# Exploring a minibinder interface on RNA pseudouridine synthase

The surface this binder covers is a patchwork of loops, strands and a short stretch of helix, where aromatic and aliphatic side chains sit among charged ones. It belongs to an RNA pseudouridine synthase from Spirochaetota, and the sequence may represent just one domain. The binder is a helical protein of 67 residues. All structures and binding outcomes here come from computation, with nothing measured.

Target: MKINYQLIFENDDFLVVNKMPGVLIIPDRFDPEIMTLQEMIEEKTGKPVFVVHRIDKNTSGLTVFAKNKKSHASLNKLFMEKDIQKTYLALVKGYFAHEHFEASYPLRELKSGKTIVDLKDGKEAVTSFSLLEKFRDYSLVQAEPKTGKMHQIRVHLSFMGTPILCDDLYGFKKPLLLSSLKKKNFKLQDEEEEKPLIARTALHAYKIAFHWKGKKDFSFEAPLPKDFKAVLTQLSKYNKEIF

Starting binder: LREEISKLSEEEQRELGNAMLEIIKKGLSKISDSEDRAIFLSGAISILFSLFPHRLVEDWVIELGKQ

A model of the two together, with the target as the first chain:
Amino acid sequence: MKINYQLIFENDDFLVVNKMPGVLIIPDRFDPEIMTLQEMIEEKTGKPVFVVHRIDKNTSGLTVFAKNKKSHASLNKLFMEKDIQKTYLALVKGYFAHEHFEASYPLRELKSGKTIVDLKDGKEAVTSFSLLEKFRDYSLVQAEPKTGKMHQIRVHLSFMGTPILCDDLYGFKKPLLLSSLKKKNFKLQDEEEEKPLIARTALHAYKIAFHWKGKKDFSFEAPLPKDFKAVLTQLSKYNKEIF
Amino acid sequence: LREEISKLSEEEQRELGNAMLEIIKKGLSKISDSEDRAIFLSGAISILFSLFPHRLVEDWVIELGKQ
Repeated sequence: MKINYQLIFENDDFLVVNKMPGVLIIPDRFDPEIMTLQEMIEEKTGKPVFVVHRIDKNTSGLTVFAKNKKSHASLNKLFMEKDIQKTYLALVKGYFAHEHFEASYPLRELKSGKTIVDLKDGKEAVTSFSLLEKFRDYSLVQAEPKTGKMHQIRVHLSFMGTPILCDDLYGFKKPLLLSSLKKKNFKLQDEEEEKPLIARTALHAYKIAFHWKGKKDFSFEAPLPKDFKAVLTQLSKYNKEIF
Repeated sequence: LREEISKLSEEEQRELGNAMLEIIKKGLSKISDSEDRAIFLSGAISILFSLFPHRLVEDWVIELGKQ
């Protein structure tokens, strides 16, 4: 059966889940009948939860929900005032030239539902990047967004010439196949029998940390999904950096 | 193409990039709609990032942002 999320932590104030890719947090503007993560949690628990932030449909990983109105207000304040530390992992295609880099490229949402860098009329958007591992044609990058604009990490990485692997809006949608990494093995022309290593935006909400109610620090980690692990393993094997 | 550009001296890379900037500015001057201008610049700058060291491109991003 399809697993849509995994519970990471719960107390009286909030819960933290590991969202699977392909799951919406809020209703889709164009297809509002698609069941959301909020509705899935409410159906399973029989109690309301409140959205305090969101990650993209095809982004996996940590998502926090408030369990009551008081916690909802407190968590909204933390997210709004940027008092939450968020860490993402991204697999990007191409040359990521920096050990550390802060991207401060303003963003504007288009009517199409895409986001672009708009240096003149965009709104402030800041993402800190760190290179974690370099392969021949790909890189594993850590992203720490300082702002929460729509598609921010995806657009910043694409703008910098290193789009996220399999990003359907800002990169190349094509799934990554093991056969394409090996290059020596030609495959059947007509059949797509090979299961891809990954076929969705390779972005994962990896860690979140915040100070709660003046006294307690929380820190959560979502384990790497199987598709991420598979890609990293195969890249280490067939796409090694030569130098 | 990136590999061939990387073999040039930094001065030669700046000369090539400046020539590309002039082409980009000419293309931009033909576009009046602010959304279309932003789309054009974003695509052009992404190409520059794919071809040149990011340090050089950051200077060009600042210059193009004034257009």

Each round mutates the working design, the best so far, and only a superior variant replaces it. Mutations always refer to the binder.

## Round 1: What does F49I/V61G do?

Binder F49, on helix 3, rests against target F159 and M160. V61, on helix 4, touches target L119.

Result: The variant is far inferior by the score, with no reliable placement on the target. Both mutations remove hydrophobic surface, and glycine may also loosen its helix, so either could be responsible.

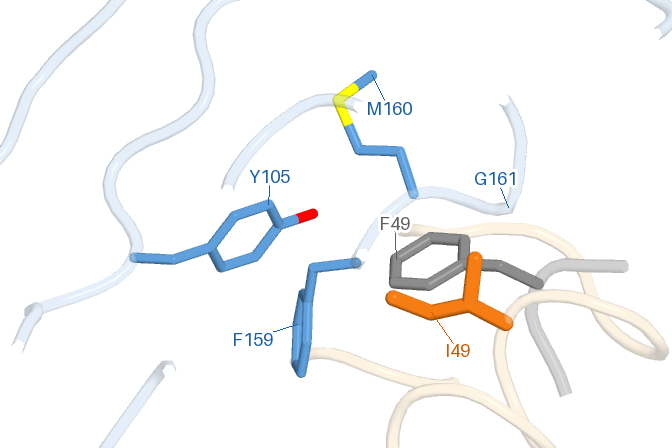
F49I near target Y105, F159, M160 and G161, with the old side chain gray, the new one orange and target residues blue. Here and below, any dashes link polar atoms that lie close in one sampled model; the text follows the consensus of the predictions, so the two can differ.

## Round 2: How does A38F/S46M fare?

On helix 3, A38 touches target D118, while S46 lies against target F159 and hydrogen-bonds to the S158 backbone.

Result: Binding is predicted to weaken sharply. The binder sits differently, with F38 against target P163, G171 and F172, and M46 against G94, Y95 and T162. The larger side chains may not fit the original arrangement.

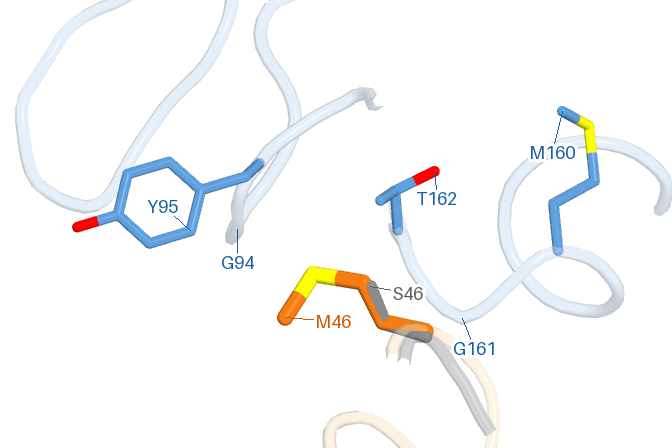
S46M near target G94, Y95 and T162, with the old binder laid onto the new pose.

## Round 3: What follows from R2A/E35D/S42T?

R2, on helix 1, contacts target Y95. On helix 3, E35 touches target R108 and L110, and S42 touches F159.

Result: This variant is inferior by the score. D35 forms a salt bridge with R108 and T42 hydrogen-bonds to the target's V117 backbone, but A2 loses Y95. That loss, or the lower helix propensity of aspartate and threonine, may outweigh the gains.

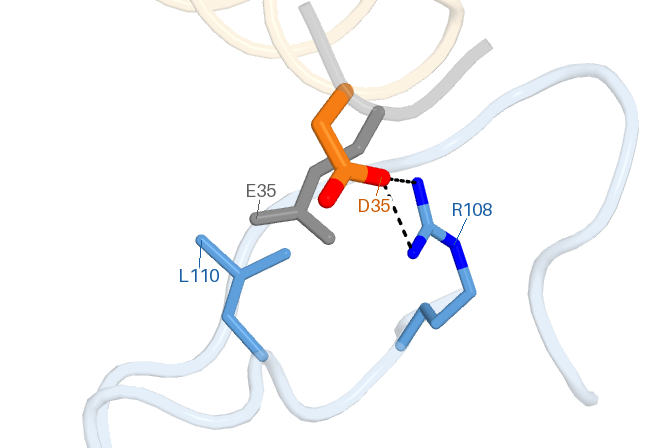
E35D beside target R108 and L110.

## Round 4: What happens with H54T/V61Y?

H54, on helix 4, hydrogen-bonds to target H98 and also touches M160. V61 meets target L119.

Result: The prediction is for weaker binding. T54 keeps the hydrogen bond and trades M160 for F101. Y61 reaches target Y105, V117, L119 and F159, and binder E58 gains a hydrogen bond to Y105. These richer contacts leave the decline unexplained.

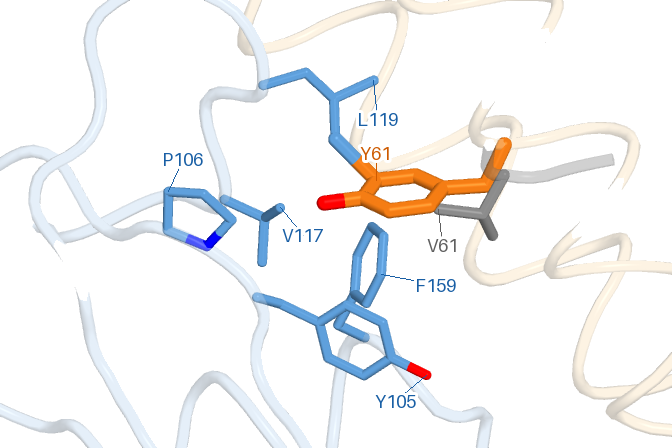
V61Y among target Y105, V117, L119 and F159.

## Round 5: What is the effect of E35R/V61A?

E35 lies beside target R108 and L110, and V61 beside L119.

Result: By the score, the pair is far inferior, and the model finds no dependable complex. R35 would put a positive charge next to R108, a plausible source of repulsion, though shrinking V61 may also matter.

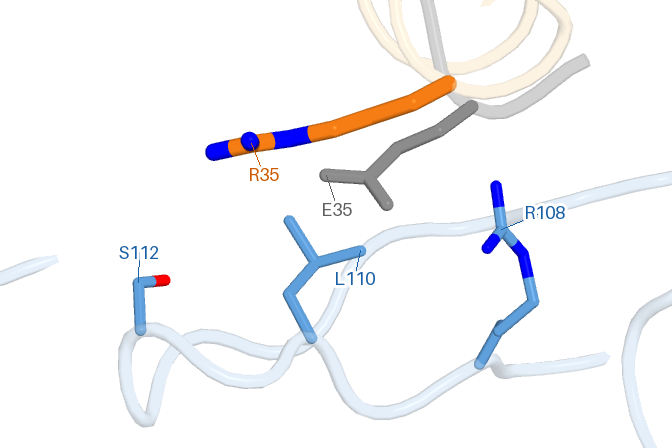
E35R near target R108, L110 and S112.

## Round 6: Where does H54I/D59K lead?

H54 contacts target H98 and M160, hydrogen-bonding to the former. D59, also on helix 4, has no lasting contact with the target.

Result: The pair is predicted to strengthen binding and is carried forward. I54 nestles against H98 and F101, while K59 stays off the interface. Binder V61 gains target Y105, and I39 loses L110. A nonpolar side chain may suit those two rings, but lysine could also help by favoring the helix.

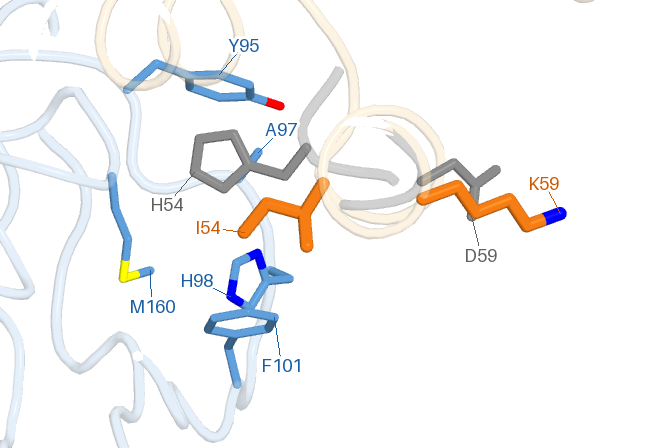
H54I/D59K with target Y95, H98, F101 and M160.

## Round 7: How does S42R/I45V compare?

Both positions on helix 3 touch target F159. In the working design, S42 also hydrogen-bonds to the target's V117 backbone.

Result: The variant proves inferior by the score. Both new residues still meet F159, but the hydrogen bonds to the V117 and S158 backbones disappear, despite new contacts elsewhere. Arginine may be too long to let the helix sit as before.

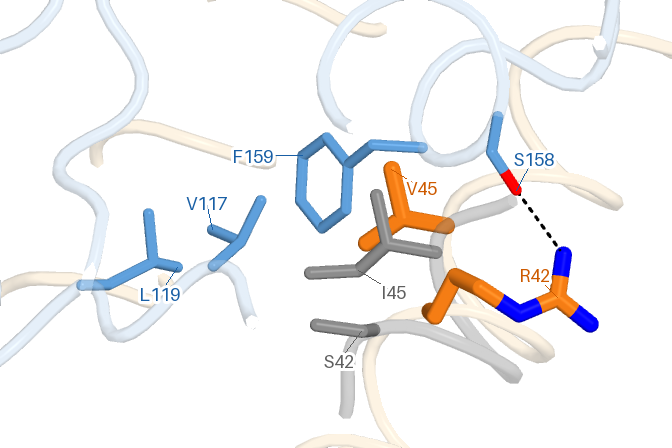
S42R/I45V near target V117, L119, S158 and F159.

## Round 8: What comes of S42Y/F49L?

S42 bonds to the target's V117 backbone and touches F159, while F49 covers F159 and M160.

Result: Predicted binding weakens greatly, and no trustworthy pose emerges. Tyrosine may crowd the space serine occupied, and leucine lacks the broad face of phenylalanine.

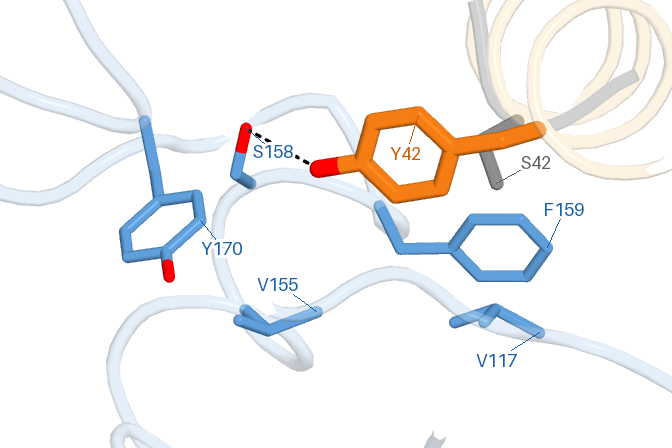
S42Y near target V117, S158, F159 and Y170.

## Round 9: What does F49H/I54V/E58D bring?

F49 contacts target F159 and M160. On helix 4, I54 touches target H98 and F101, and E58 touches F101.

Result: The score rates this trio far inferior. H49 keeps both neighbors and hydrogen-bonds to the F159 backbone, V54 keeps its partners, and D58 hydrogen-bonds to target Y105. The contacts do not explain so large a drop, though burying a more polar ring at 49 may be costly.

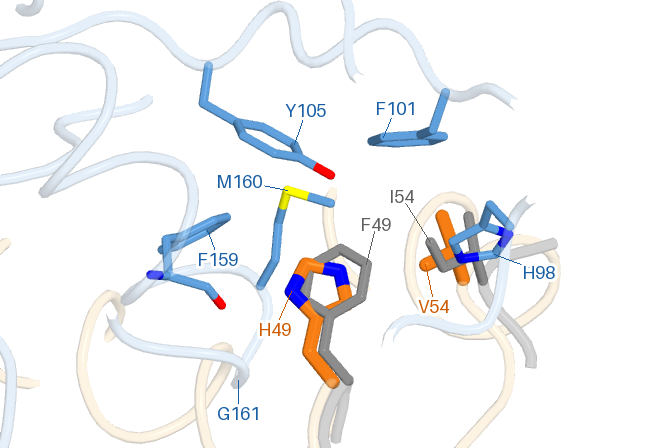
F49H/I54V near target H98, F101, F159 and M160.

## Round 10: How does S42L/I45M/V61F perform?

S42 and I45 flank target F159, with S42 bonded to the V117 backbone. V61 touches target Y105 and L119.

Result: Much weaker binding is predicted, and the binder's placement is uncertain. Leucine cannot make serine's side-chain hydrogen bond, and the added bulk may overfill the region around F159.

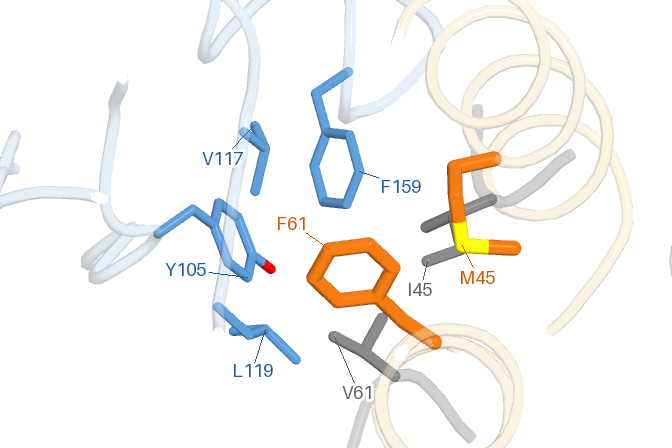
V61F/I45M near target Y105, V117, L119 and F159.

## Round 11: What changes with I39L/W60K?

I39, on helix 3, touches target I116. W60, on helix 4, makes no persistent target contact.

Result: Superior by the score, this becomes the working design. L39 reaches both L110 and I116, while K60 remains off the interface. Binder S50 gains target G161, I54 gains M160, and E58 trades F101 for a hydrogen bond to Y105. The S46 hydrogen bond and V61's contact with Y105 lapse. The benefit could come from leucine's fit or from replacing a bulky tryptophan.

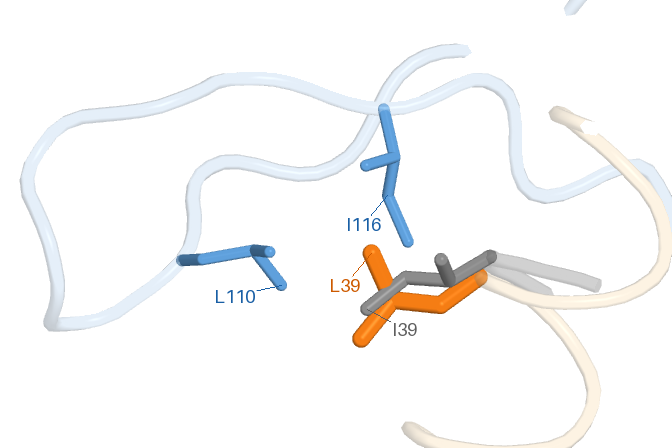
I39L beside target L110 and I116.

## Round 12: What does E35K/Q67E do?

E35 currently touches target L110. Q67, at the binder's C-terminus, only grazes target K120.

Result: A large weakening of binding is predicted, without a credible pose. As in round 5, a positive charge near target R108 is the suspect, although neither round tests it alone.

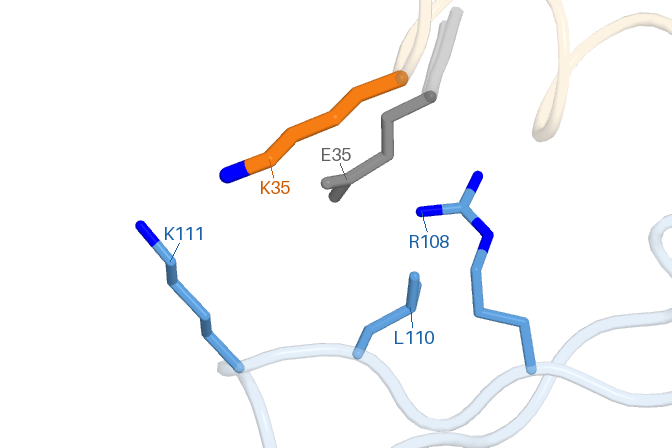
E35K near target R108, L110 and K111, with the variant laid onto the earlier design's pose.

## Round 13: How does E35L/L39E fare?

E35 touches target L110, and L39 lies against L110 and I116.

Result: The score is essentially unchanged, so the working design stays. L35 leans on target R108, E39 keeps both neighbors, and binder I62 gains target Y105 and L119. An acid at 35 seems dispensable here, perhaps because E39 keeps a negative charge nearby.

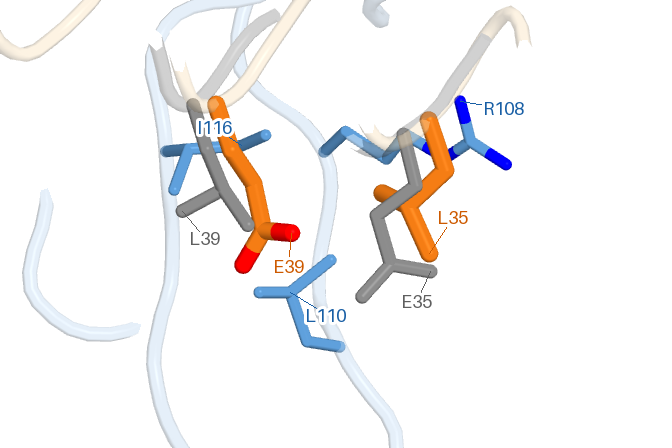
E35L/L39E beside target R108, L110 and I116.

## Round 14: What follows from I23E/L39I/I45A?

I23, on helix 2, has no regular target contact. L39 touches target L110 and I116, and I45 touches F159.

Result: Binding is predicted to strengthen, and all three mutations are kept. E23 stays off the interface, I39 touches only I116, and A45 still meets F159. Binder E35 gains a salt bridge to R108, while S42 and S46 hydrogen-bond to the V117 and S158 backbones, though S46 leaves F159. Alanine may let the helix settle closer. The return to I39 also hints that W60K mattered in round 11.

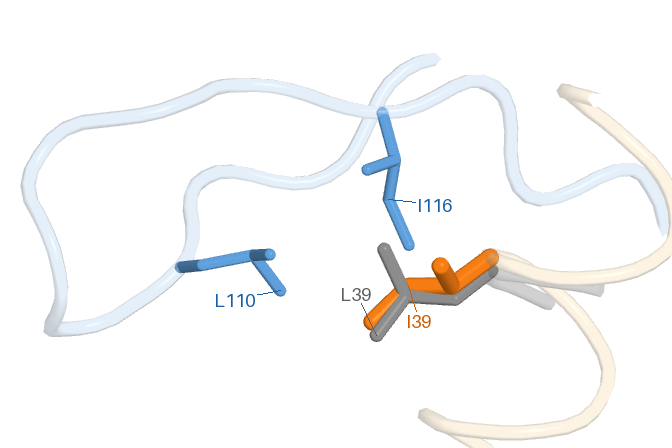
L39I beside target L110 and I116.

## Round 15: What happens with E58L/G65W?

On helix 4, E58 lies against target Y105 and hydrogen-bonds to it. G65 just brushes target L119 and K120.

Result: This pair is far inferior by the score. L58 loses the hydrogen bond and hardly reaches Y105. W65 contacts L119, K120 and F159, but binder I39, S42 and I54 lose I116, F159 and H98, respectively. The tryptophan may wedge the binder out of position.

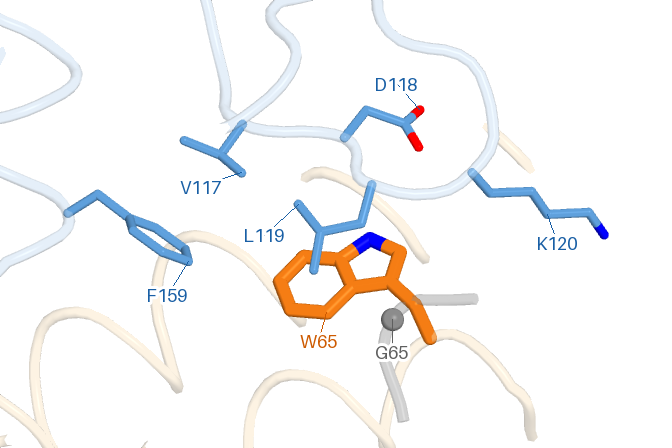
G65W near target L119, K120 and F159.

## What this target wants

The best design comes from round 14 and carries I23E/I45A/H54I/D59K/W60K. It is far superior to the start by the score, with a confidently predicted interface.

Final binder: LREEISKLSEEEQRELGNAMLEEIKKGLSKISDSEDRAIFLSGAASILFSLFPIRLVEKKVIELGKQ

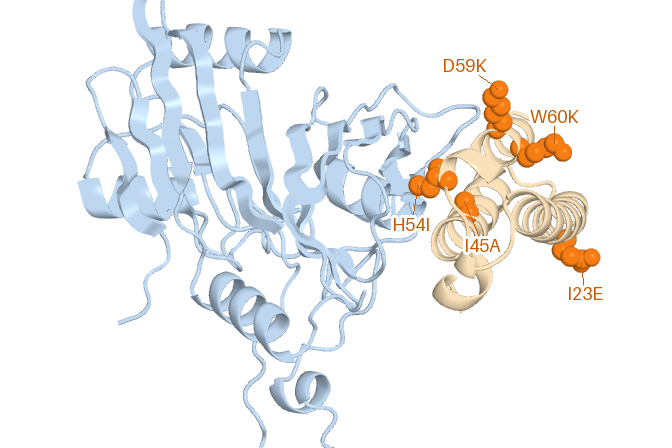
The final complex, with the target pale blue, the binder pale orange and side chains that differ from the start as orange spheres.

Mutations always came in groups, so each position's preference is an inference. The predictions favor a helix 3 that presents small residues around target F159: serines at 42 and 46, bonded to the V117 and S158 backbones, and alanine at 45. Alongside them, they favor phenylalanine at 49 over target F159 and M160, since every variant replacing it was far inferior.

Further out, the favored design sets isoleucine at 54 against target H98, F101 and M160, and glutamate at 58 against Y105. Binder R2 meets target Y95, I39 meets I116, and E35 pairs with R108, although positions 35 and 39 show some tolerance. Charged residues at 23, 59 and 60 accompany the gains without touching the target.

The predictions argue against positive charge at 35, bulk at 38, 42, 46 or 65, and replacing V61 with either smaller or aromatic residues. Here they favor a close fit over simply adding contacts.